User: The target is a DUF4232 domain-containing protein from Actinomyces: MKNGDLSKDQYGEVSLGETVNVVDGVSISLGQPRIEELTGGPGEVAGSGIVVPVTLTNSSGTEISLSGFTTSASYGEGDGTPANEVPSASKRVPAKLAAGESVSVDRAFVVPAEGRKNVKVVVDLGAAYHSAVFRGAMG

The starting nanobody, numbered sequentially rather than by an antibody scheme, is: QVQLQESGGGLVEAGGSLRLSCLGSGLISSLNIVGWFRQAPGKEREFVASIYMRSGSTNYADSVKGRFTISRDNAKNTVYLQMSSLKPEDTAVYYCAGRKLGGPLVWGQGTQVTVSS

Predicted complex (target, then binder):
Amino acid sequence: MKNGDLSKDQYGEVSLGETVNVVDGVSISLGQPRIEELTGGPGEVAGSGIVVPVTLTNSSGTEISLSGFTTSASYGEGDGTPANEVPSASKRVPAKLAAGESVSVDRAFVVPAEGRKNVKVVVDLGAAYHSAVFRGAMG
Amino acid sequence: QVQLQESGGGLVEAGGSLRLSCLGSGLISSLNIVGWFRQAPGKEREFVASIYMRSGSTNYADSVKGRFTISRDNAKNTVYLQMSSLKPEDTAVYYCAGRKLGGPLVWGQGTQVTVSS
């Protein structure tokens, strides 16, 4: 991985409508969050939450691996409360993203209605990339 | 705040092995991800390997896959980079870096690895 500006600090939060360049040629944005009643998988607690489309765009010239892709969410003031992801309602992430392609994958989190006015979503592709941190009302 | 210090660099013949250590001054396990990077003279710093501290999941640059292994030992507060089948092209200053979830990278000071032919 040669592209990007890893020597540059990029650690601020952005609002939901913004696009984050996590390195030169690779960007992340969130689509419109949806409120859903989430049916969990085995051992999972069903509940009301949000589904957040996460769009990864590779305009670099090189295929990238998405094996480091992770997401997390928290809600409420300050550090907030960690939101449990509902894997059965989250889309499987492809292993790779070809040069010039974009992919959108849904990520589902249980977030009670009271917490939706202040949600933080962190998208991480691995240490080779800056983290993308989004905050705002989601629902 | 975690500070990171690399050690284990040195001179090694091509085909040889070396293990780098990244020691935390605070709990290294409090970081979300720790990685190794390297910079050869006149080149940009490049990613080598990383490990997610909670899951243990790892990632590698293509140029080192199959030759380098990143690992952690939380009891020793250390992340390791085991380097095998070293090539002169691996010569660089190696840096350890890590971050908390959503935070900025914290960098170590670097350790020199020189691979002679």

Model: All structures and binding changes here are computational predictions, not measurements.

User: Round 1 is R54S/G103W/L105F. Binder R54 has no steady contact, G103 grazes target Y11, and L105 brushes target D9 and A127. Is complex formation favoured or disfavoured?

Model: Disfavoured, the model predicts, so the starting design remains the running best. The variant has no reliable pose, which leaves no contacts to explain the loss.

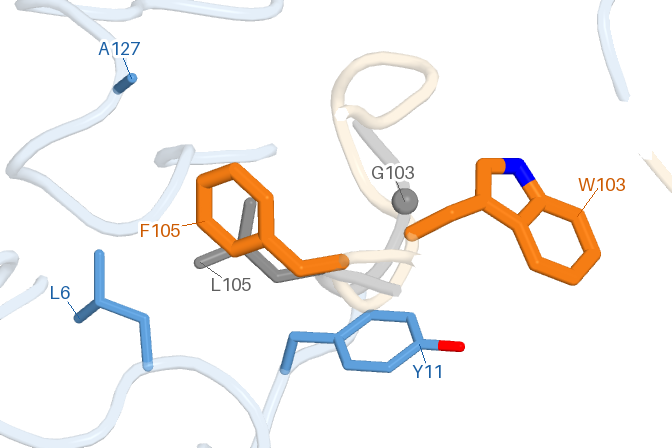
G103W/L105F near target L6, Y11 and A127, with old side chains gray, new ones orange and target residues blue. In every panel, a dashed line is a polar contact in that particular model; a bond that most other predictions lack is treated as absent in the text.

User: Round 2 is L101I/G102N, in CDR3. L101 rests against target V122, while G102 skims target Y11, V122, S131 and V133. Does this make a weaker binder?

Model: Yes, it is predicted to be weaker, and its placement is uncertain. A glycine so near four target residues may leave little room for a side chain, though isoleucine's different branching could also matter.

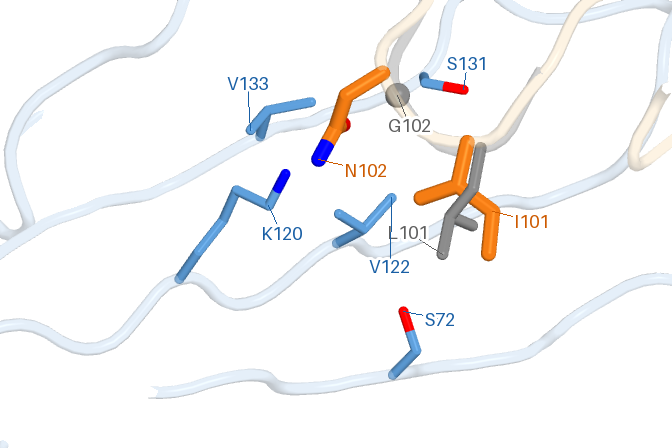
L101I/G102N overlaid on the earlier pose, near target V122, S131 and V133.

User: Round 3 is G103A/L105S, replacing the residues that lightly touch target Y11, D9 and A127. Could it weaken the interaction?

Model: Yes, weakening is expected. No dependable binding arrangement emerges. Serine offers less nonpolar surface than leucine and alanine restricts the backbone more than glycine, so either might contribute.

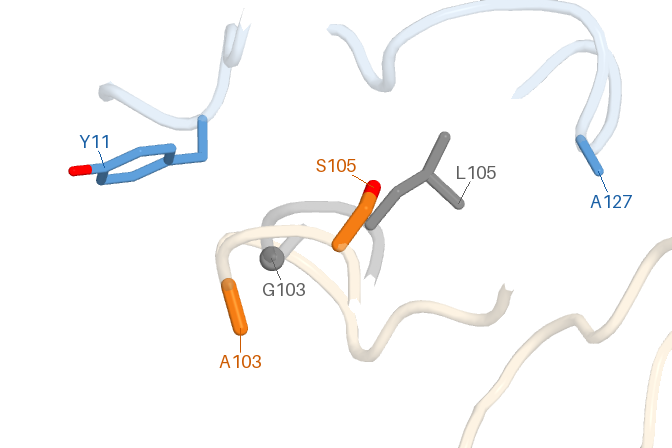
G103A/L105S overlaid on the earlier pose, beside target Y11 and A127.

User: Round 4 is I33L/Y52S/L101V. I33 lies against target G126 and A127, and L101 against target V122. Y52, in CDR2, packs against target T70 and D124 and hydrogen-bonds to D124 and the G68 and G126 backbones. Is complex formation favoured or disfavoured?

Model: Disfavoured in the prediction, with no trustworthy pose. Serine probably cannot span tyrosine's contacts, but the other two substitutions also reshape packing side chains.

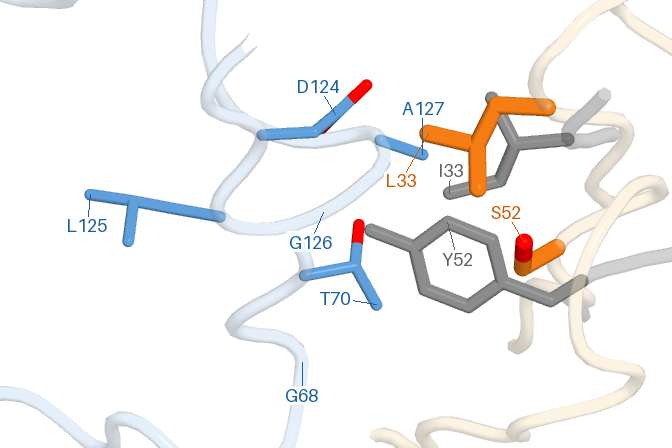
I33L/Y52S with target G68, T70, D124, G126 and A127.

User: Round 5 is N32I/G35N/G103Q. The old residues make only glancing contact with target D124, A127 and Y11, respectively. Does the nanobody become a weaker binder?

Model: Yes, weaker as modelled. The variant cannot be placed with confidence, so the cause is unclear. Replacing two glycines could crowd the interface or strain the binder's backbone.

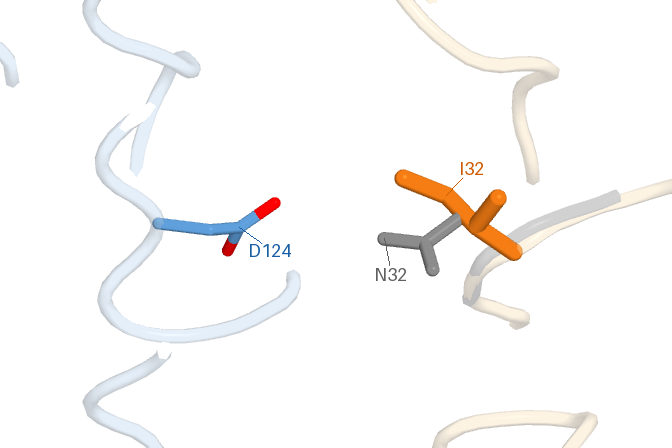
N32I overlaid on the earlier pose, beside target D124.

User: Round 6 is Y52N/R99Q. Y52 hydrogen-bonds to target G68, G126 and D124. Binder R99 forms a salt bridge with target D124 and hydrogen-bonds to S131 and the G126 and Y129 backbones. Could this weaken the interaction?

Model: Yes, the model expects it to, and settles on no clear pose. Glutamine lacks arginine's charge and reach, making a lost salt bridge a plausible cause, although the tyrosine goes at the same time.

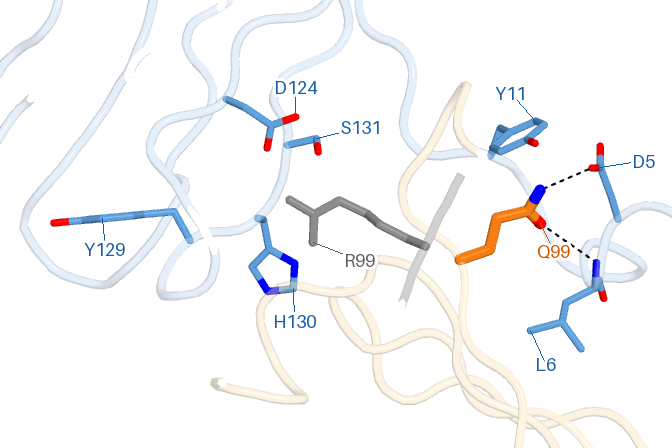
R99Q among target D124, Y129, H130 and S131.

User: Round 7 is G35T/P104S. G35, in CDR1, just reaches target A127, and P104 sits against target Y11. Is complex formation favoured or disfavoured?

Model: It is predicted to be disfavoured, and the new contacts are uncertain. Proline may both stiffen CDR3 and suit the target's aromatic ring, or threonine may be too bulky at position 35.

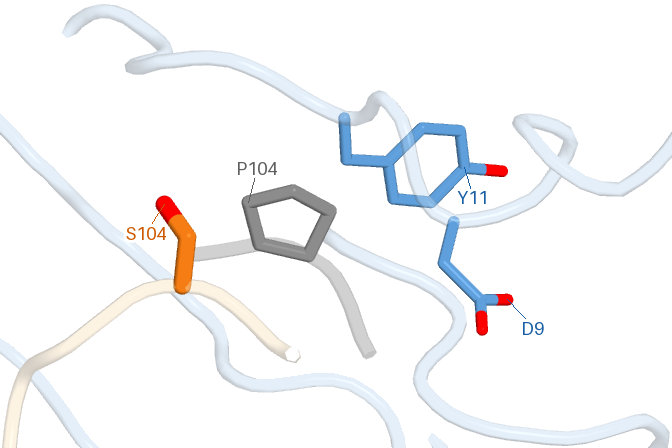
P104S beside target D9 and Y11.

User: Round 8 is Y52I/P104R. Y52 spans the target patch around G68, T70 and D124, while P104 meets target Y11. Does this make a weaker binder?

Model: Yes, computed binding is weaker, without a reliable pose. Isoleucine's side chain cannot hydrogen-bond, and arginine replaces a compact ring with a flexible, charged chain. Either could be responsible.

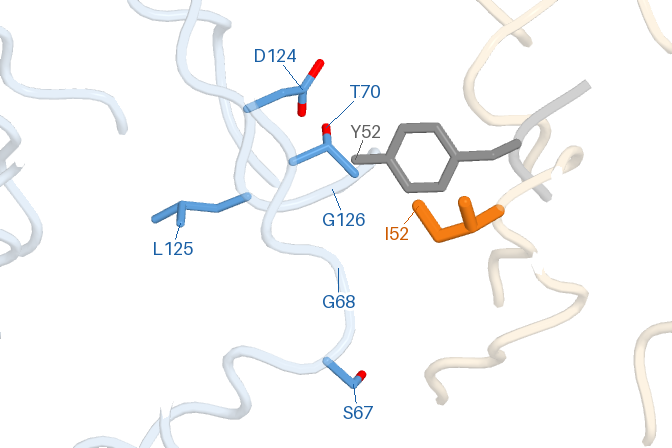
Y52I with target G68, T70, D124 and G126.

User: Round 9 is N32H/G103W/L105F. N32 grazes target D124, G103 target Y11, and L105 target D9 and A127. Could this weaken the interaction?

Model: Unlikely; predicted binding is far stronger, and this becomes the running best. H32 packs against target T70 and F105 against target A127, while W103 only brushes target Y11 and D79. Binder L101 gains packing with target T70 and D124, although the hydrogen bonds from binder Y52 to target D124 and binder N59 to target S67 disappear.

Better packing plausibly outweighs those bonds. Round 1 also contains G103W/L105F, so gaining H32, keeping R54, or both appear to matter.

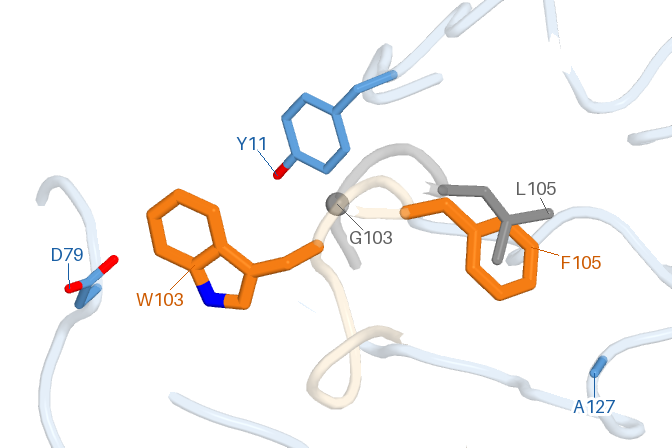
G103W/L105F near target Y11, D79 and A127.

User: Round 10 applies W103Y/F105I to the new running best. W103 skims target Y11 and D79, and F105 rests on target A127. Is complex formation favoured or disfavoured?

Model: Strongly disfavoured, by prediction, with no dependable pose. Isoleucine may fit target A127 less well than a flat ring does, but its effect cannot be separated from W103Y.

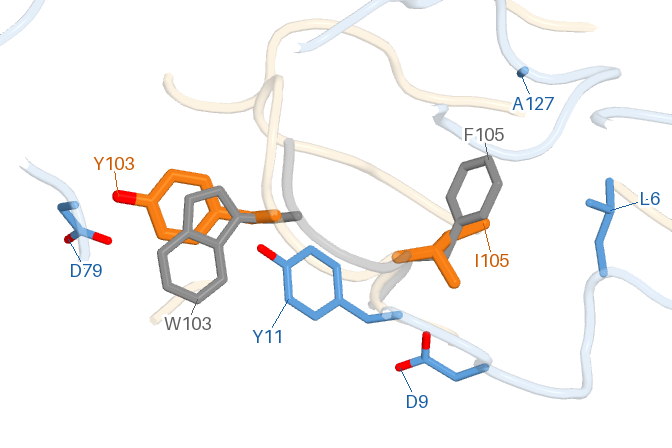
W103Y/F105I overlaid on the earlier pose, near target Y11, D79 and A127.

User: Round 11 is Y52N/F105R. Y52 now leans on target G68, and F105 on target A127. Does this make a weaker binder?

Model: Yes, far weaker in the model. R105 packs and forms a salt bridge with target D9, and hydrogen-bonds to the target's A127 and Y129 backbones. However, N52 has no steady partner, and packing is lost between binder H32 and target T70 and between binder R99 and target S131. The new polar contacts apparently cannot compensate, perhaps because burying charged groups means stripping away their water.

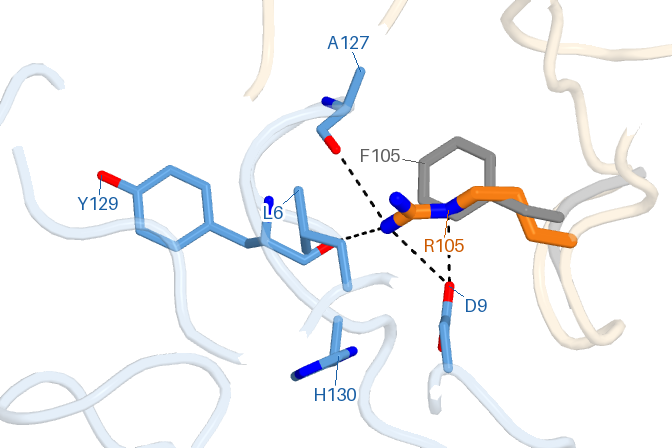
F105R with target D9, A127 and Y129.

User: Round 12 is Y52Q/P104N. Y52 packs against target G68, and P104 against target Y11. Could this weaken the interaction?

Model: Yes, a large loss is predicted, and the binding geometry is unresolved. Losing proline might loosen CDR3, though this round alone cannot tell the two substitutions apart.

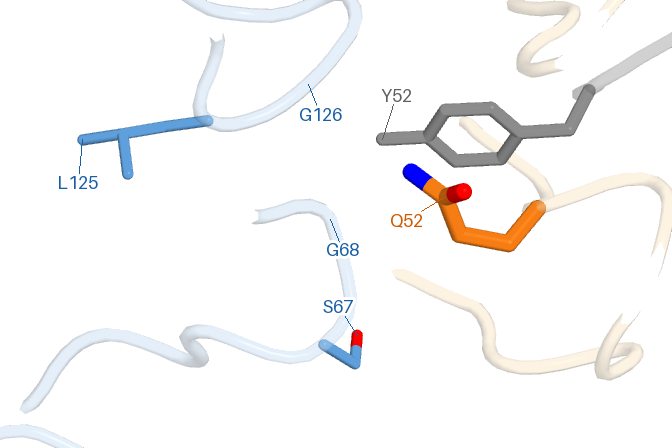
Y52Q near target S67, G68, L125 and G126.

User: Round 13 is Y52Q/W103L. Y52 rests on target G68, while W103 lightly touches target Y11 and D79. Is complex formation favoured or disfavoured?

Model: Favoured, the model predicts, and both substitutions join the running best. Q52 hydrogen-bonds to the target's G68 backbone, L103 packs against target Y11, and binder R99 trades packing for a hydrogen bond with target S131.

Leucine may fit against Y11 better than bulky tryptophan, and glutamine seems long enough to reach G68, but neither earns the credit alone. Since round 12 shares Y52Q, P104N now looks the likelier cause of that loss.

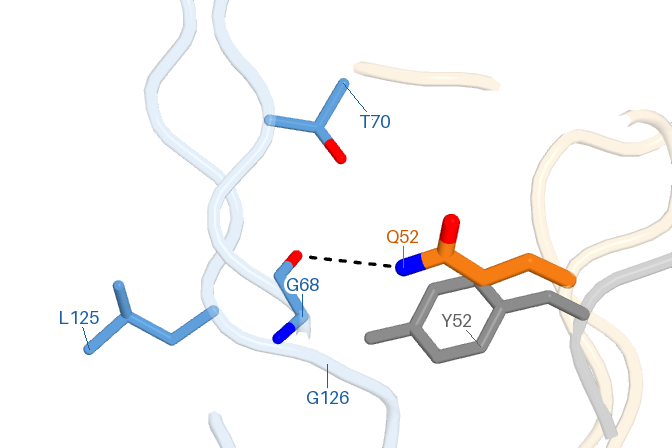
Y52Q with target G68, T70, L125 and G126.

User: Round 14 is R99L/P104Y. R99 has its salt bridge to target D124 and hydrogen bonds to target G126, Y129 and S131. P104 lies against target D9 and Y11. Does this make a weaker binder?

Model: Yes, predicted binding is much weaker, with no convincing pose. Leucine cannot reproduce arginine's polar network, which probably hurts, and replacing the proline may add to the cost.

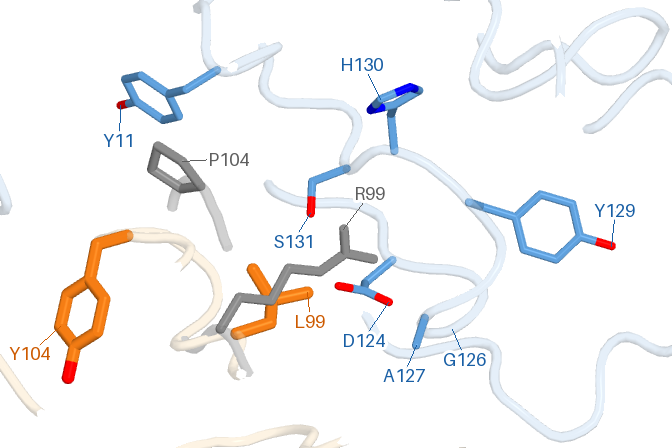
R99L/P104Y overlaid on the earlier pose, near target Y11, D124, G126, Y129 and S131.

User: Round 15 is I28L/Q52N/F105R. I28 has no steady contact, Q52 hydrogen-bonds to the target's G68 backbone, and F105 packs against target A127. Could this weaken the interaction?

Model: Yes, it is expected to, so the running best stands. R105 forms a salt bridge, packing and a hydrogen bond with target D9, and also bonds to the target's A127 backbone. Neither L28 nor N52 holds a contact. Asparagine, one carbon shorter than glutamine, probably falls short of G68, and losing the phenylalanine ring may also count.

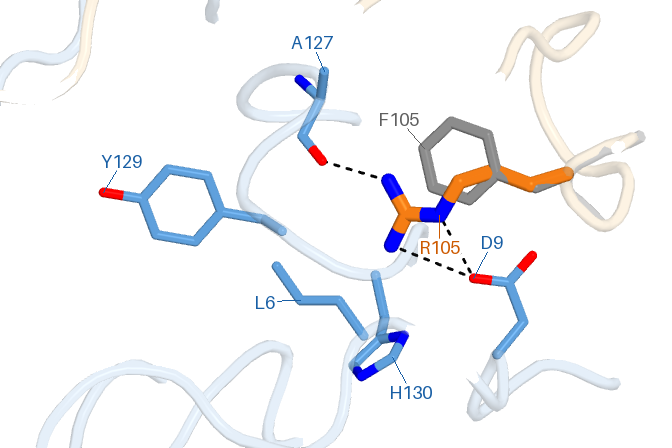
F105R beside target L6, D9, A127 and Y129.

User: Which design is best overall, and what does this target want from a binder?

Model: The round 13 design, carrying N32H/Y52Q/G103L/L105F, is predicted to bind far better than the start and has a confidently modelled interface: QVQLQESGGGLVEAGGSLRLSCLGSGLISSLHIVGWFRQAPGKEREFVASIQMRSGSTNYADSVKGRFTISRDNAKNTVYLQMSSLKPEDTAVYYCAGRKLGLPFVWGQGTQVTVSS

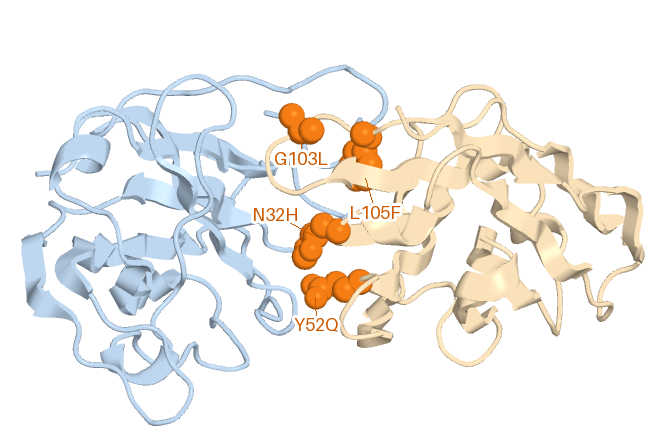
The final complex, with the target pale blue, the binder pale orange and side chains that differ from the start as orange spheres.

The predictions favour a charged anchor surrounded by close packing. The anchor is arginine at binder position 99, pairing with target D124 and hydrogen-bonding to target G126, Y129 and S131. Nonpolar binder residues I33, F37, F47 and F105 gather around target A127, while framework R45 and W107 meet target S7.

Leucine at 103 and proline at 104 cover target Y11, and histidine at 32 and leucine at 101 cover target T70. Position 52 appears to need a side chain that reaches target G68, as glutamine and tyrosine do.

The predictions disfavour variants that replace R99, L101 or P104, enlarge G35 or G102, put serine, asparagine or isoleucine at 52, or exchange F105 for isoleucine or arginine, even when arginine adds a salt bridge. Every substitution comes alongside others, so these preferences for single positions remain inferences.